# Reshaping a minibinder against a bacterial pyrophosphohydrolase

Our target is a bacterial protein of the nucleoside triphosphate pyrophosphohydrolase family.

Here is its sequence: MDLKQIQKRIFENKLTKGFNIDNVEKEFCFLMGEVSEAFDAYNKKQGTLGSELADIAIYLLGLSEMLGINLSEEIQKKILVNENREYVKVHGANVKK

And here is the minibinder we start from: SRERRFKRRRRAHRARAIDRVLAALDAGDRPRALRIVDDAARRGDRLVAAEGDDPTSRSARPSLRFFFSSLRVFALRFNQ

Here is the predicted structure of the unmutated complex.
């Protein structure tokens, strides 16, 4: 299942269950909450860190859908930007050029 | 389990604080929103203290403090 499909599936579940689908500020606050739980699990060396990271991702993908953002496309664009910057910096600093 | 019950209580506490803070911000009352954050943070400290059996571990329970510090910044920047 690709990331765009996952994003839509998360939003459809929110619709089905009557969860928040339109209050963007509230969803940002929920996301902050899940980040705090993941940090707690990490600090306590709990075996649940993978599940907590998944909760963060689920809220982020749901938020993207609420905002009409295709997160997969945004990630792909950013990856290319980051790779191009690193390539130019390395070649520009290469003495043998 | 006991840890799952604590996690559920923390989540409920955060959810209540979020609703109250957003209601105050939506009403344009940032001073009230900040008071709500600060009051909820203090209640969160008491809630976390009740979770622990270790009387010497004071700085090792950062999750609610982290959240309320972030929520406070959010309230300060709302509509800027």
């Amino acid at each position: 299942m690709d990331l765009k499909q996952i994003q839509k599936r998360i939003f459809e579940n929110k619709l089905t269950k009557g969860f928040n689908i339109d209050n963007v500020e509230k969803e940002f606050c929920f996301l902050m909450g899940e980040v705090s739980e993941a940090f707690d699990a990490y600090n306590k060396k709990q075996g649940t860190l993978g599940s907590e990271l998944a909760d963060i991702a689920i809220y982020l993908l749901g938020l993207s859908e609420m905002l009409g953002i295709n997160l997969s496309e945004e990630i792909q664009k950013k990856i290319l930007v980051n790779e191009n910057r690193e390539y130019v910096k390395v070649h520009g600093a290469n003495v043998k050029k | 389990s006991r840890e799952r019950r604590f996690k559920r209580r923390r989540r409920a506490h955060r959810a209540r604080a979020i609703d109250r803070v957003l209601a105050a911000l939506d009403a344009g009352d940032r001073p009230r929103a900040l008071r709500i954050v600060d009051d909820a943070a203090r209640r969160g400290d008491r809630l976390v203290a009740a979770e622990g059996d270790d009387p010497t571990s004071r700085s090792a329970r950062p999750s609610l403090r982290f959240f309320f510090s972030s929520l406070r910044v959010f309230a300060l920047r709302f509509n800027q």

Every structure and outcome we discuss comes from computation, and none from an experiment.

## The nonpolar patch around target Cys29 and Phe30

We begin with Ala15Leu, in the binder's first helix. Carrying it, the binder is predicted to bind much like the starting design. Alanine only grazes the target's Phe30, while leucine reaches far enough to rest against the ring. That closer contact brings no clear benefit, so we keep alanine.

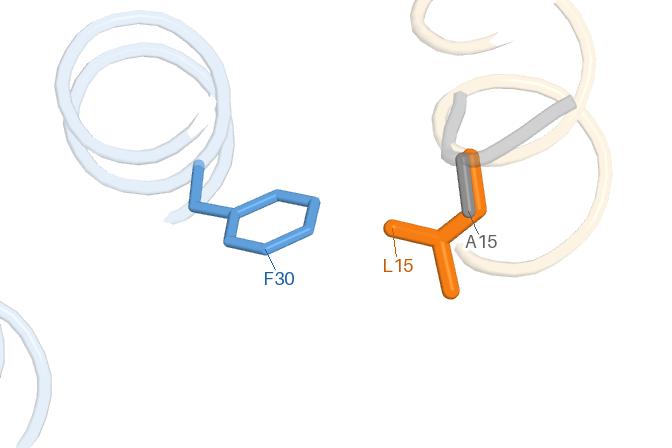
Ala15Leu beside target Phe30, with the old side chain in gray, the new one in orange and the target in blue. Here and below, any dashes link polar atoms that lie close in one sampled model; the text counts only contacts that most of the models share.

Further along that helix comes Leu22Asn. Of the two, the starting design and this mutant, the better predicted binder is the starting design. Leucine lies against the target's Glu25 and Lys26, and with asparagine the complex can no longer be modelled reliably. Remember that charged residues have hydrocarbon stems, which probably suit leucine better than a polar amide.

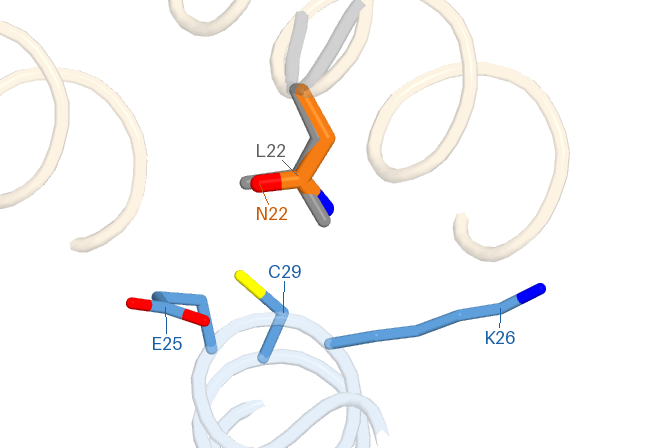
Leu22Asn, laid onto the earlier design's pose, with target Glu25, Lys26 and Cys29.

Now Phe67His, in the binder's third helix: predicted binding goes down. Phenylalanine covers the target's Met32 and Gly33, whereas the mutant has no dependable placement. Glycine leaves an open spot on a helix surface, and a nonpolar ring plausibly fills it better than the smaller, more polar histidine.

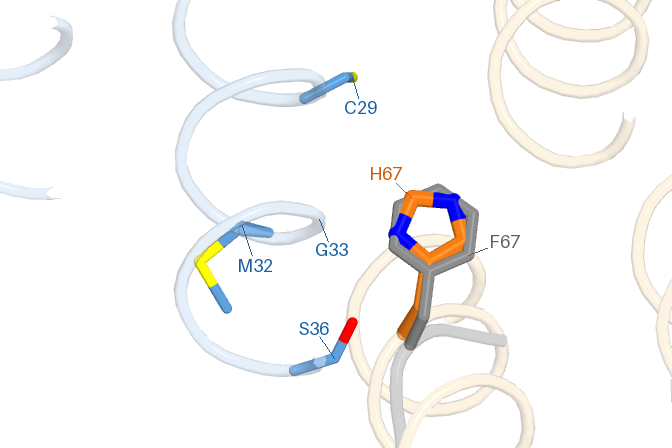
Phe67His with target Cys29, Met32, Gly33 and Ser36.

## Along the target helix, from Cys29 to Asp40

All told, the Pro62Gln mutant is expected to bind the target about as well as the starting design. Proline, at the beginning of the third helix, touches target Phe39, and glutamine finds no lasting partner. Nearby, binder Ser59 and the Ala60 backbone gain hydrogen bonds to target Asp40, and binder Thr56 meets target Lys44, while binder Phe66 leaves target Val35. The gains and losses may cancel, and proline stays.

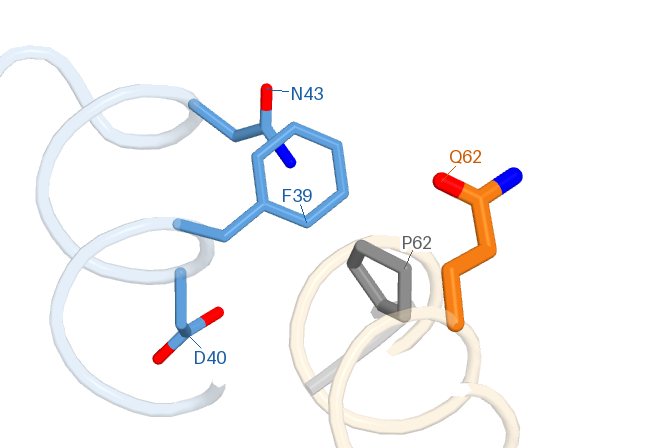
Pro62Gln with target Phe39, Asp40 and Asn43.

Carrying Ile18Leu, back in the first helix, the binder is predicted to bind worse than the starting design. Isoleucine sits against target Cys29 and Phe30; with leucine, the binding arrangement becomes uncertain. These side chains are isomers that branch in different places, so shape seems to matter here as well as hydrophobicity.

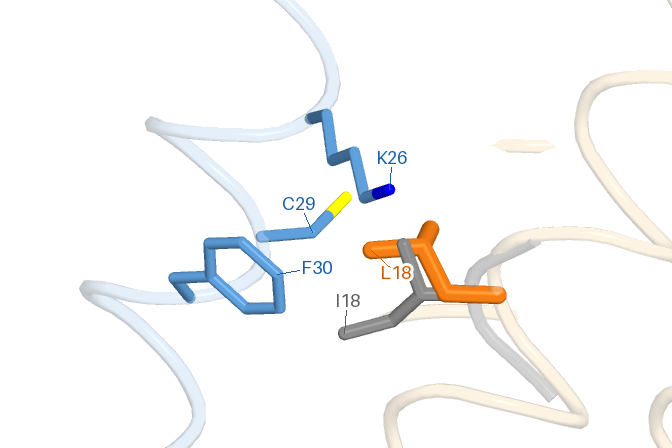
Ile18Leu with target Lys26, Cys29 and Phe30.

One turn away, we have Arg14Met. Between this mutant and the starting design, the prediction favors the starting design. Arginine stretches over target Gly33 and Glu37 and forms a salt bridge with that glutamate. Methionine offers a long chain without the charge, and no trustworthy complex emerges. The missing charge is a likely reason.

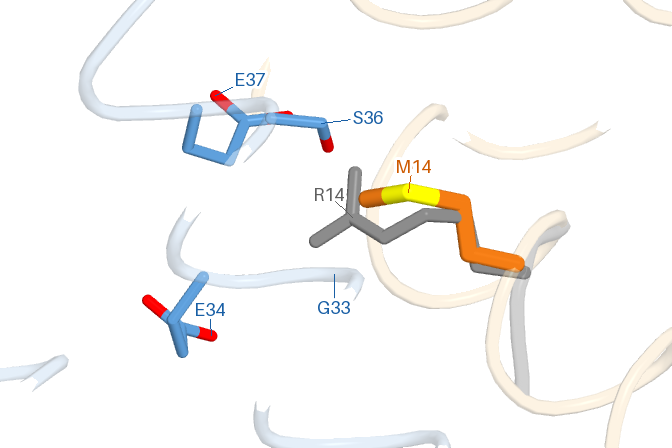
Arg14Met, laid onto the earlier design's pose, with target Gly33, Glu34, Ser36 and Glu37.

On to Ser63Gly, early in the third helix: predicted binding goes up. Serine simply rests against target Asp40, while glycine hydrogen-bonds to it through the backbone. Binder Arg61 also comes up against target Lys44, despite their like charges. Removing the side chain may let the aspartate approach the backbone amides exposed at the start of a helix. This becomes the best design so far.

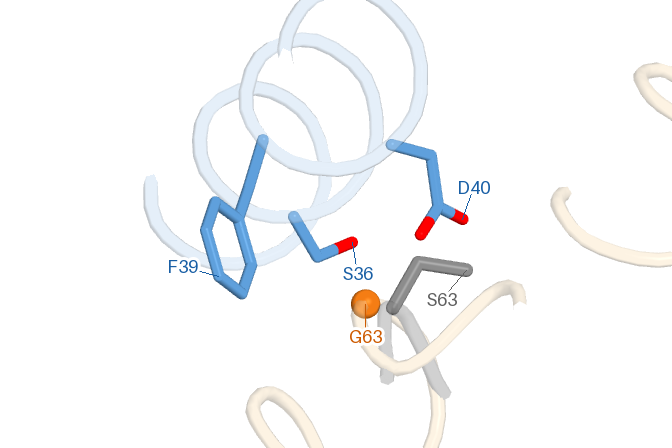
Ser63Gly with target Ser36, Phe39 and Asp40.

## The binder's third helix and the loop before it

Here Ser59Ile, Phe67Tyr and Phe74Tyr arrive together. All told, this mutant is predicted to bind far more weakly than the best design so far. Before the change, loop residue Ser59 has no regular partner, binder Phe67 covers target Met32 and Gly33, and binder Phe74 meets target Glu25 and Cys29. Afterwards, the binder cannot be placed with confidence. Burying a tyrosine hydroxyl could be costly, but we cannot blame any one substitution.

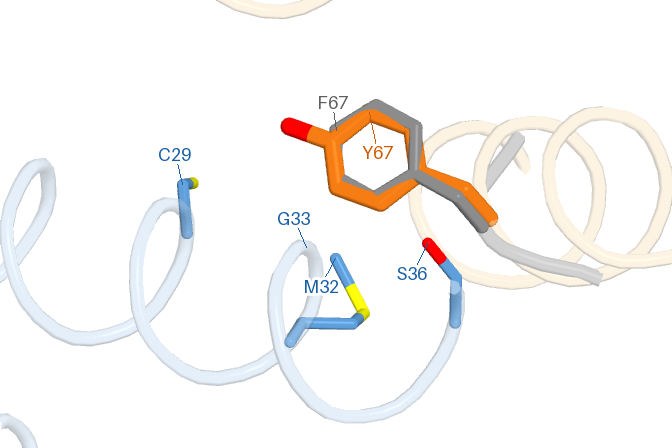
Phe67Tyr, one of this mutant's substitutions, with target Cys29, Met32, Gly33 and Ser36.

Carrying Phe74Asn alone, the binder is predicted to bind worse than the best design so far. The ring's contacts with target Glu25 and Cys29 disappear, and asparagine makes no steady replacement. Among other shifts, binder Arg10 gains a salt bridge to target Asp40 but nears the like-charged target Lys44, and binder Asp26 approaches target Glu25. Lost nonpolar contact and added repulsion may both contribute.

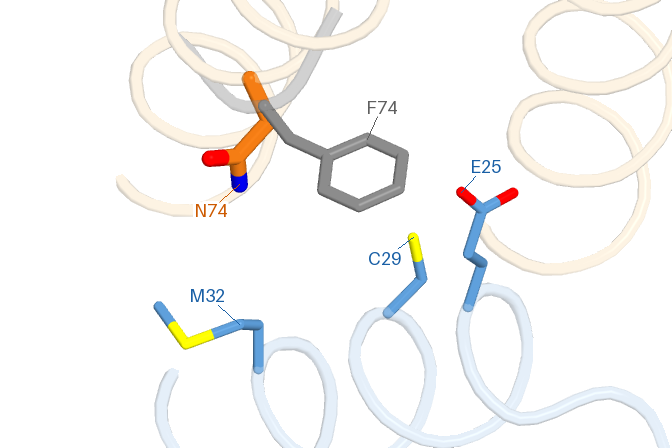
Phe74Asn with target Glu25, Cys29 and Met32.

Next is Leu64Phe. Of the two, the best design so far and this mutant, the better predicted binder is the mutant. Leucine hardly reaches target Asp40, whereas phenylalanine hydrogen-bonds to it. Notice that the bond comes from the backbone, so the ring may act indirectly, by changing how the helix sits. Binder Arg61 gains a salt bridge to the same aspartate, and binder Ile18 and Ser70 reach target Lys26 and Met32 respectively, though binder Ala60 loses its hydrogen bond to target Asn43. We carry Phe64 forward with Gly63.

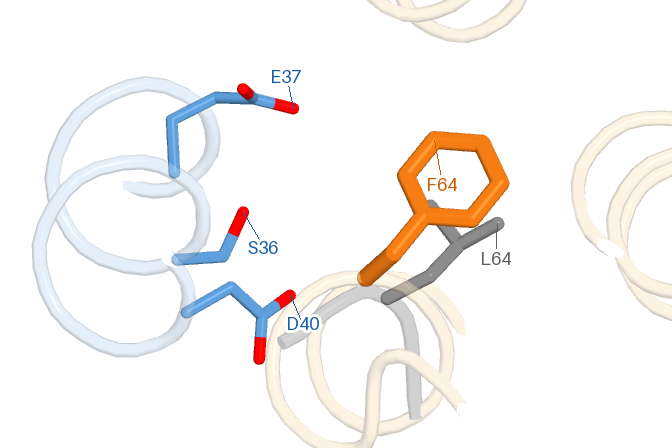
Leu64Phe with target Ser36, Glu37 and Asp40.

## The binder's first helix and its surroundings

Consider Arg11Tyr: predicted binding stays about where it is. Arginine forms salt bridges with target Glu34 and Asp55, while tyrosine leans on target Phe30 and hydrogen-bonds to target Tyr59. Binder Arg61 also loses its bridge to target Asp40. It looks like an even trade between different kinds of chemistry, and we keep arginine.

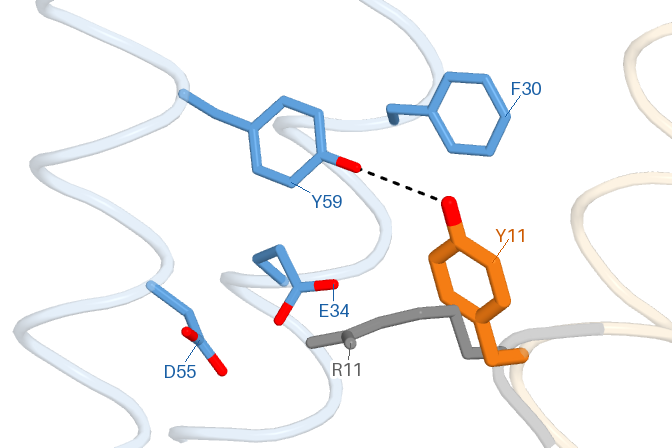
Arg11Tyr with target Phe30, Glu34, Asp55 and Tyr59.

All told, the Asp26Tyr mutant is predicted to bind the target more strongly. Aspartate, near the end of the first helix, has no consistent contact, but tyrosine hydrogen-bonds to target Asn23 and Glu25. Binder Arg61 and Ser70 give up their packing against target Lys44 and Met32. A longer, neutral hydrogen-bond donor presumably suits the neighborhood of a glutamate better than another acid does. Tyr26 joins the best design so far.

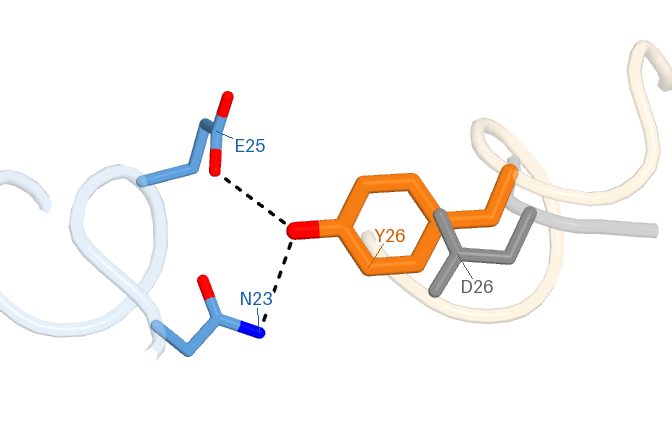
Asp26Tyr with target Asn23 and Glu25.

Carrying Thr56Asn, in the loop before the third helix, the binder is expected to bind like the best design so far. Neither side chain holds on to the target. Binder Arg61 shifts, regaining its packing against target Lys44 without the close approach of charges, and losing a salt bridge to target Glu37. We keep threonine.

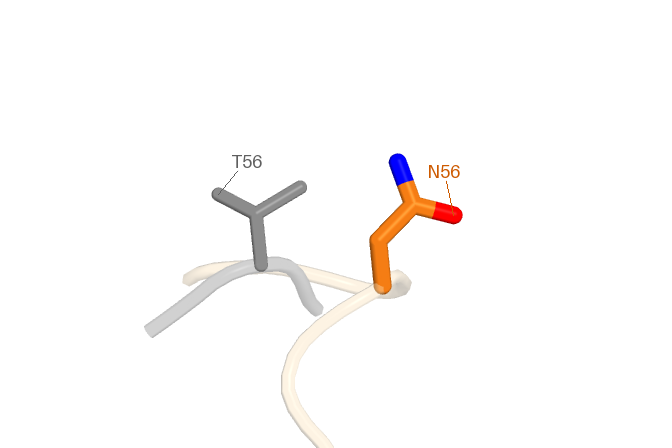
Thr56Asn, with the old binder laid onto the new pose and no target residue near enough to draw.

We return to the first helix for Ile18Ser. Between this mutant and the best design so far, the prediction favors the latter by a wide margin. Isoleucine now touches target Lys26, Cys29 and Phe30, and serine yields no convincing complex. Taken with the leucine mutant, this suggests that the site needs nonpolar bulk of a particular shape.

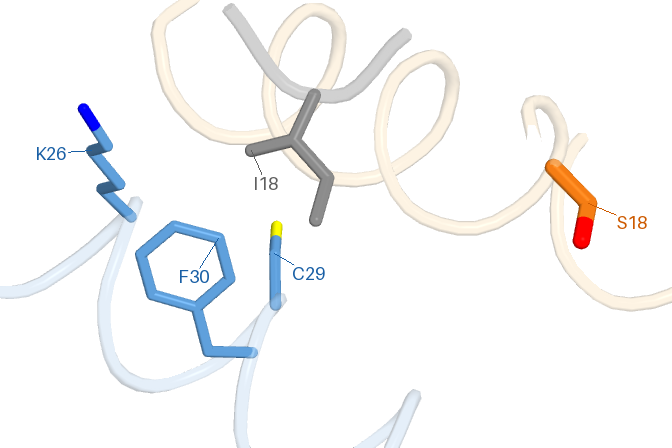
Ile18Ser, laid onto the earlier design's pose, with target Lys26, Cys29 and Phe30.

## Around target Glu25, Met32 and Gly33

Now take Phe6Asn, Arg46Glu and Phe74Ile together: predicted binding goes up. Binder positions 6 and 46, in the first and second helices, make no sustained contact before or after. At position 74, isoleucine settles against target Met32, where phenylalanine meets target Glu25 and Cys29 instead. Binder Arg61 also gains a hydrogen bond to target Gln46. It is tempting to credit isoleucine, which stays nonpolar where asparagine does not, but no mutant isolates it. All three substitutions go forward.

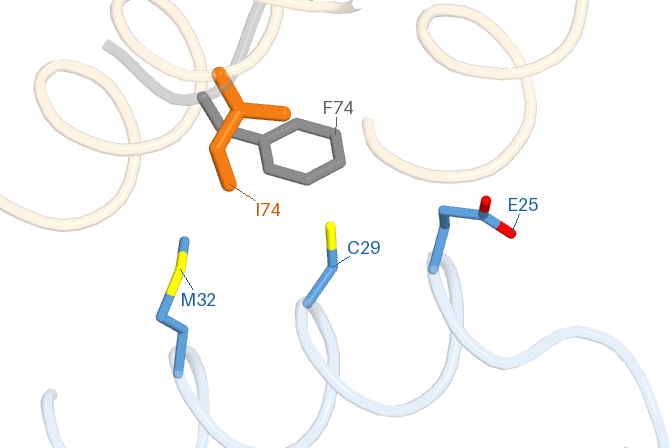
Phe74Ile, one of this mutant's substitutions, with target Glu25, Cys29 and Met32.

All told, the Arg14Lys mutant is predicted to bind far more weakly than the best design so far. Arginine lies across target Gly33 and Glu37 and now bridges to both Glu34 and Glu37. Lysine keeps the Glu37 bridge and hydrogen-bonds to the Gly33 backbone, but loses the packing and the link to Glu34. So charge alone appears insufficient. Arginine's broad, flat guanidinium group probably provides a fit that neither lysine nor methionine can match.

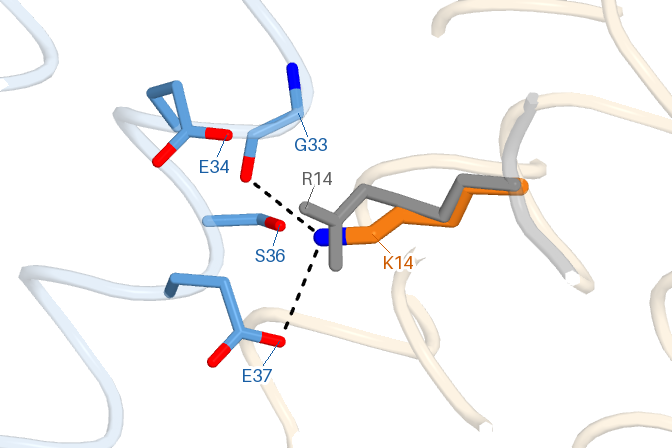
Arg14Lys with target Gly33, Glu34, Ser36 and Glu37.

Carrying Leu71Glu, in the third helix, the binder is predicted to bind far worse than the best design so far. Leucine only brushes target Cys29 and Met32, yet glutamate leaves the binder without a reliable position. Such light contacts do not explain so large a loss. Perhaps a charge is poorly tolerated beside this nonpolar patch, or perhaps leucine supports the binder's own fold.

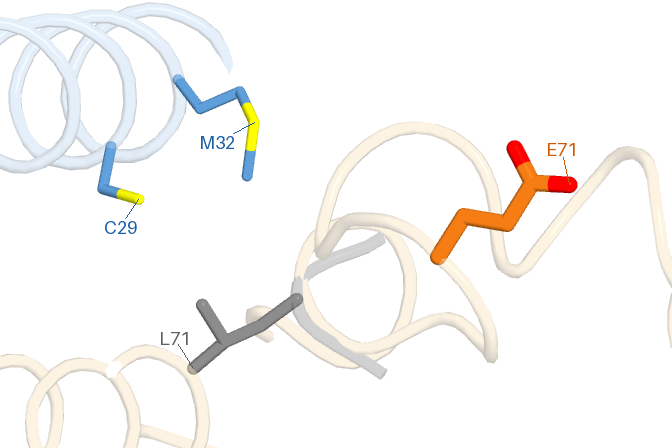
Leu71Glu, laid onto the earlier design's pose, with target Cys29 and Met32.

Then Phe78Leu, in the binder's tail: predicted binding stays put. Phenylalanine just skims target Glu25, and leucine makes fuller contact with it. As at binder position 15, a closer touch need not bring a benefit, and phenylalanine remains.

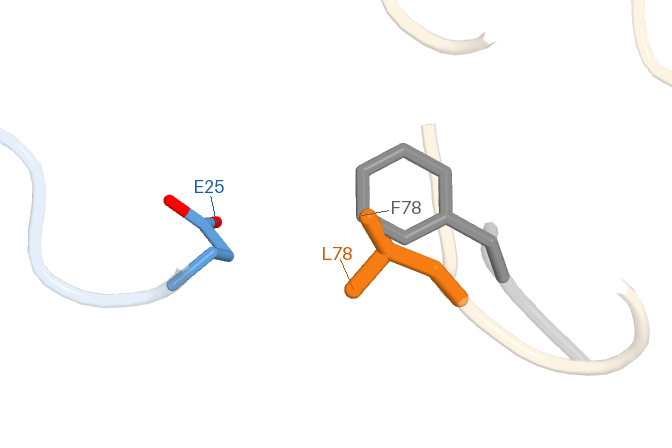
Phe78Leu with target Glu25.

Arg14Asn, Tyr26Lys and Phe67Trp come as a set. All told, this mutant is predicted to bind far more weakly than the best design so far, and its placement is unresolved. It removes the arginine that pairs with target Glu34 and Glu37, replaces the tyrosine that bonds to target Asn23 and Glu25, and enlarges the ring over target Met32 and Gly33. Earlier mutants make binder position 14 a suspect, but we cannot separate the effects.

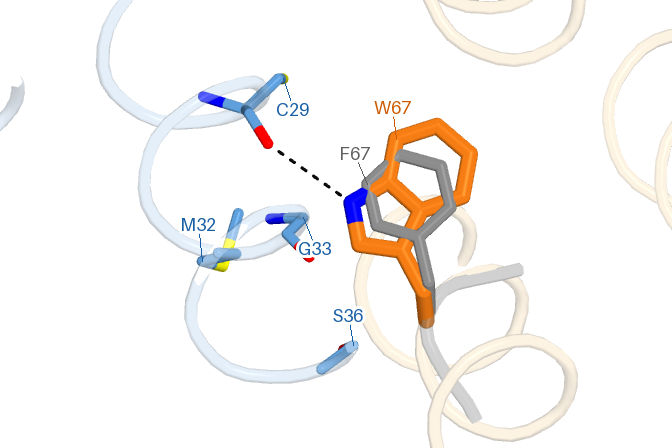
Phe67Trp, one of this mutant's substitutions, with target Cys29, Met32, Gly33 and Ser36.

## The interface as a whole

The best design overall carries Phe6Asn, Asp26Tyr, Arg46Glu, Ser63Gly, Leu64Phe and Phe74Ile. It is predicted to bind far better than the starting design, and its interface is modelled with confidence.

Here is its sequence: SRERRNKRRRRAHRARAIDRVLAALYAGDRPRALRIVDDAARRGDELVAAEGDDPTSRSARPGFRFFFSSLRVIALRFNQ

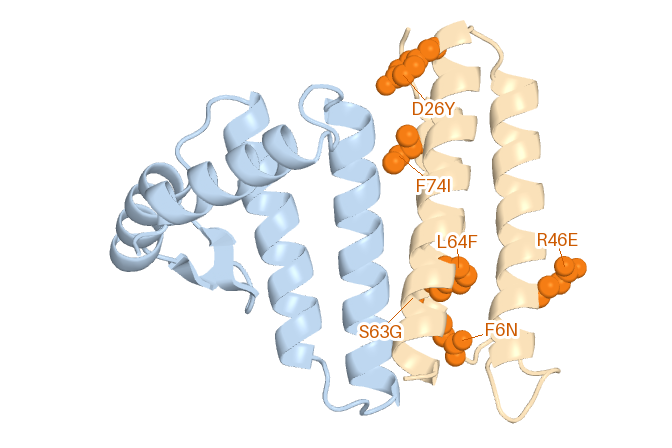
The whole final complex, with the target in pale blue, the binder in pale orange and the side chains that differ from the start as orange spheres.

So what does this target want from a binder? The predictions favor a positively charged face opposite its acidic residues. Binder Arg14 is central, pairing with target Glu34 and Glu37, and binder Lys7, Arg10, Arg11 and Arg61 supply further salt bridges, although tyrosine does about as well at position 11.

Beside those charges, the predictions favor well-fitted nonpolar side chains: binder Ile18 against target Cys29 and Phe30, binder Leu22 against target Glu25 and Lys26, and binder Phe67 over target Met32 and Gly33, with leucine at binder position 71 and a hydrophobic residue at 74. At the edges, they favor binder Tyr26 reaching target Asn23 and Glu25, and binder Gly63 and Phe64 offering their backbone to target Asp40.

What they disfavor is a polar or charged side chain at those nonpolar positions, and even conservative-looking substitutions at the center of the binder's interface, such as leucine for Ile18 or lysine for Arg14.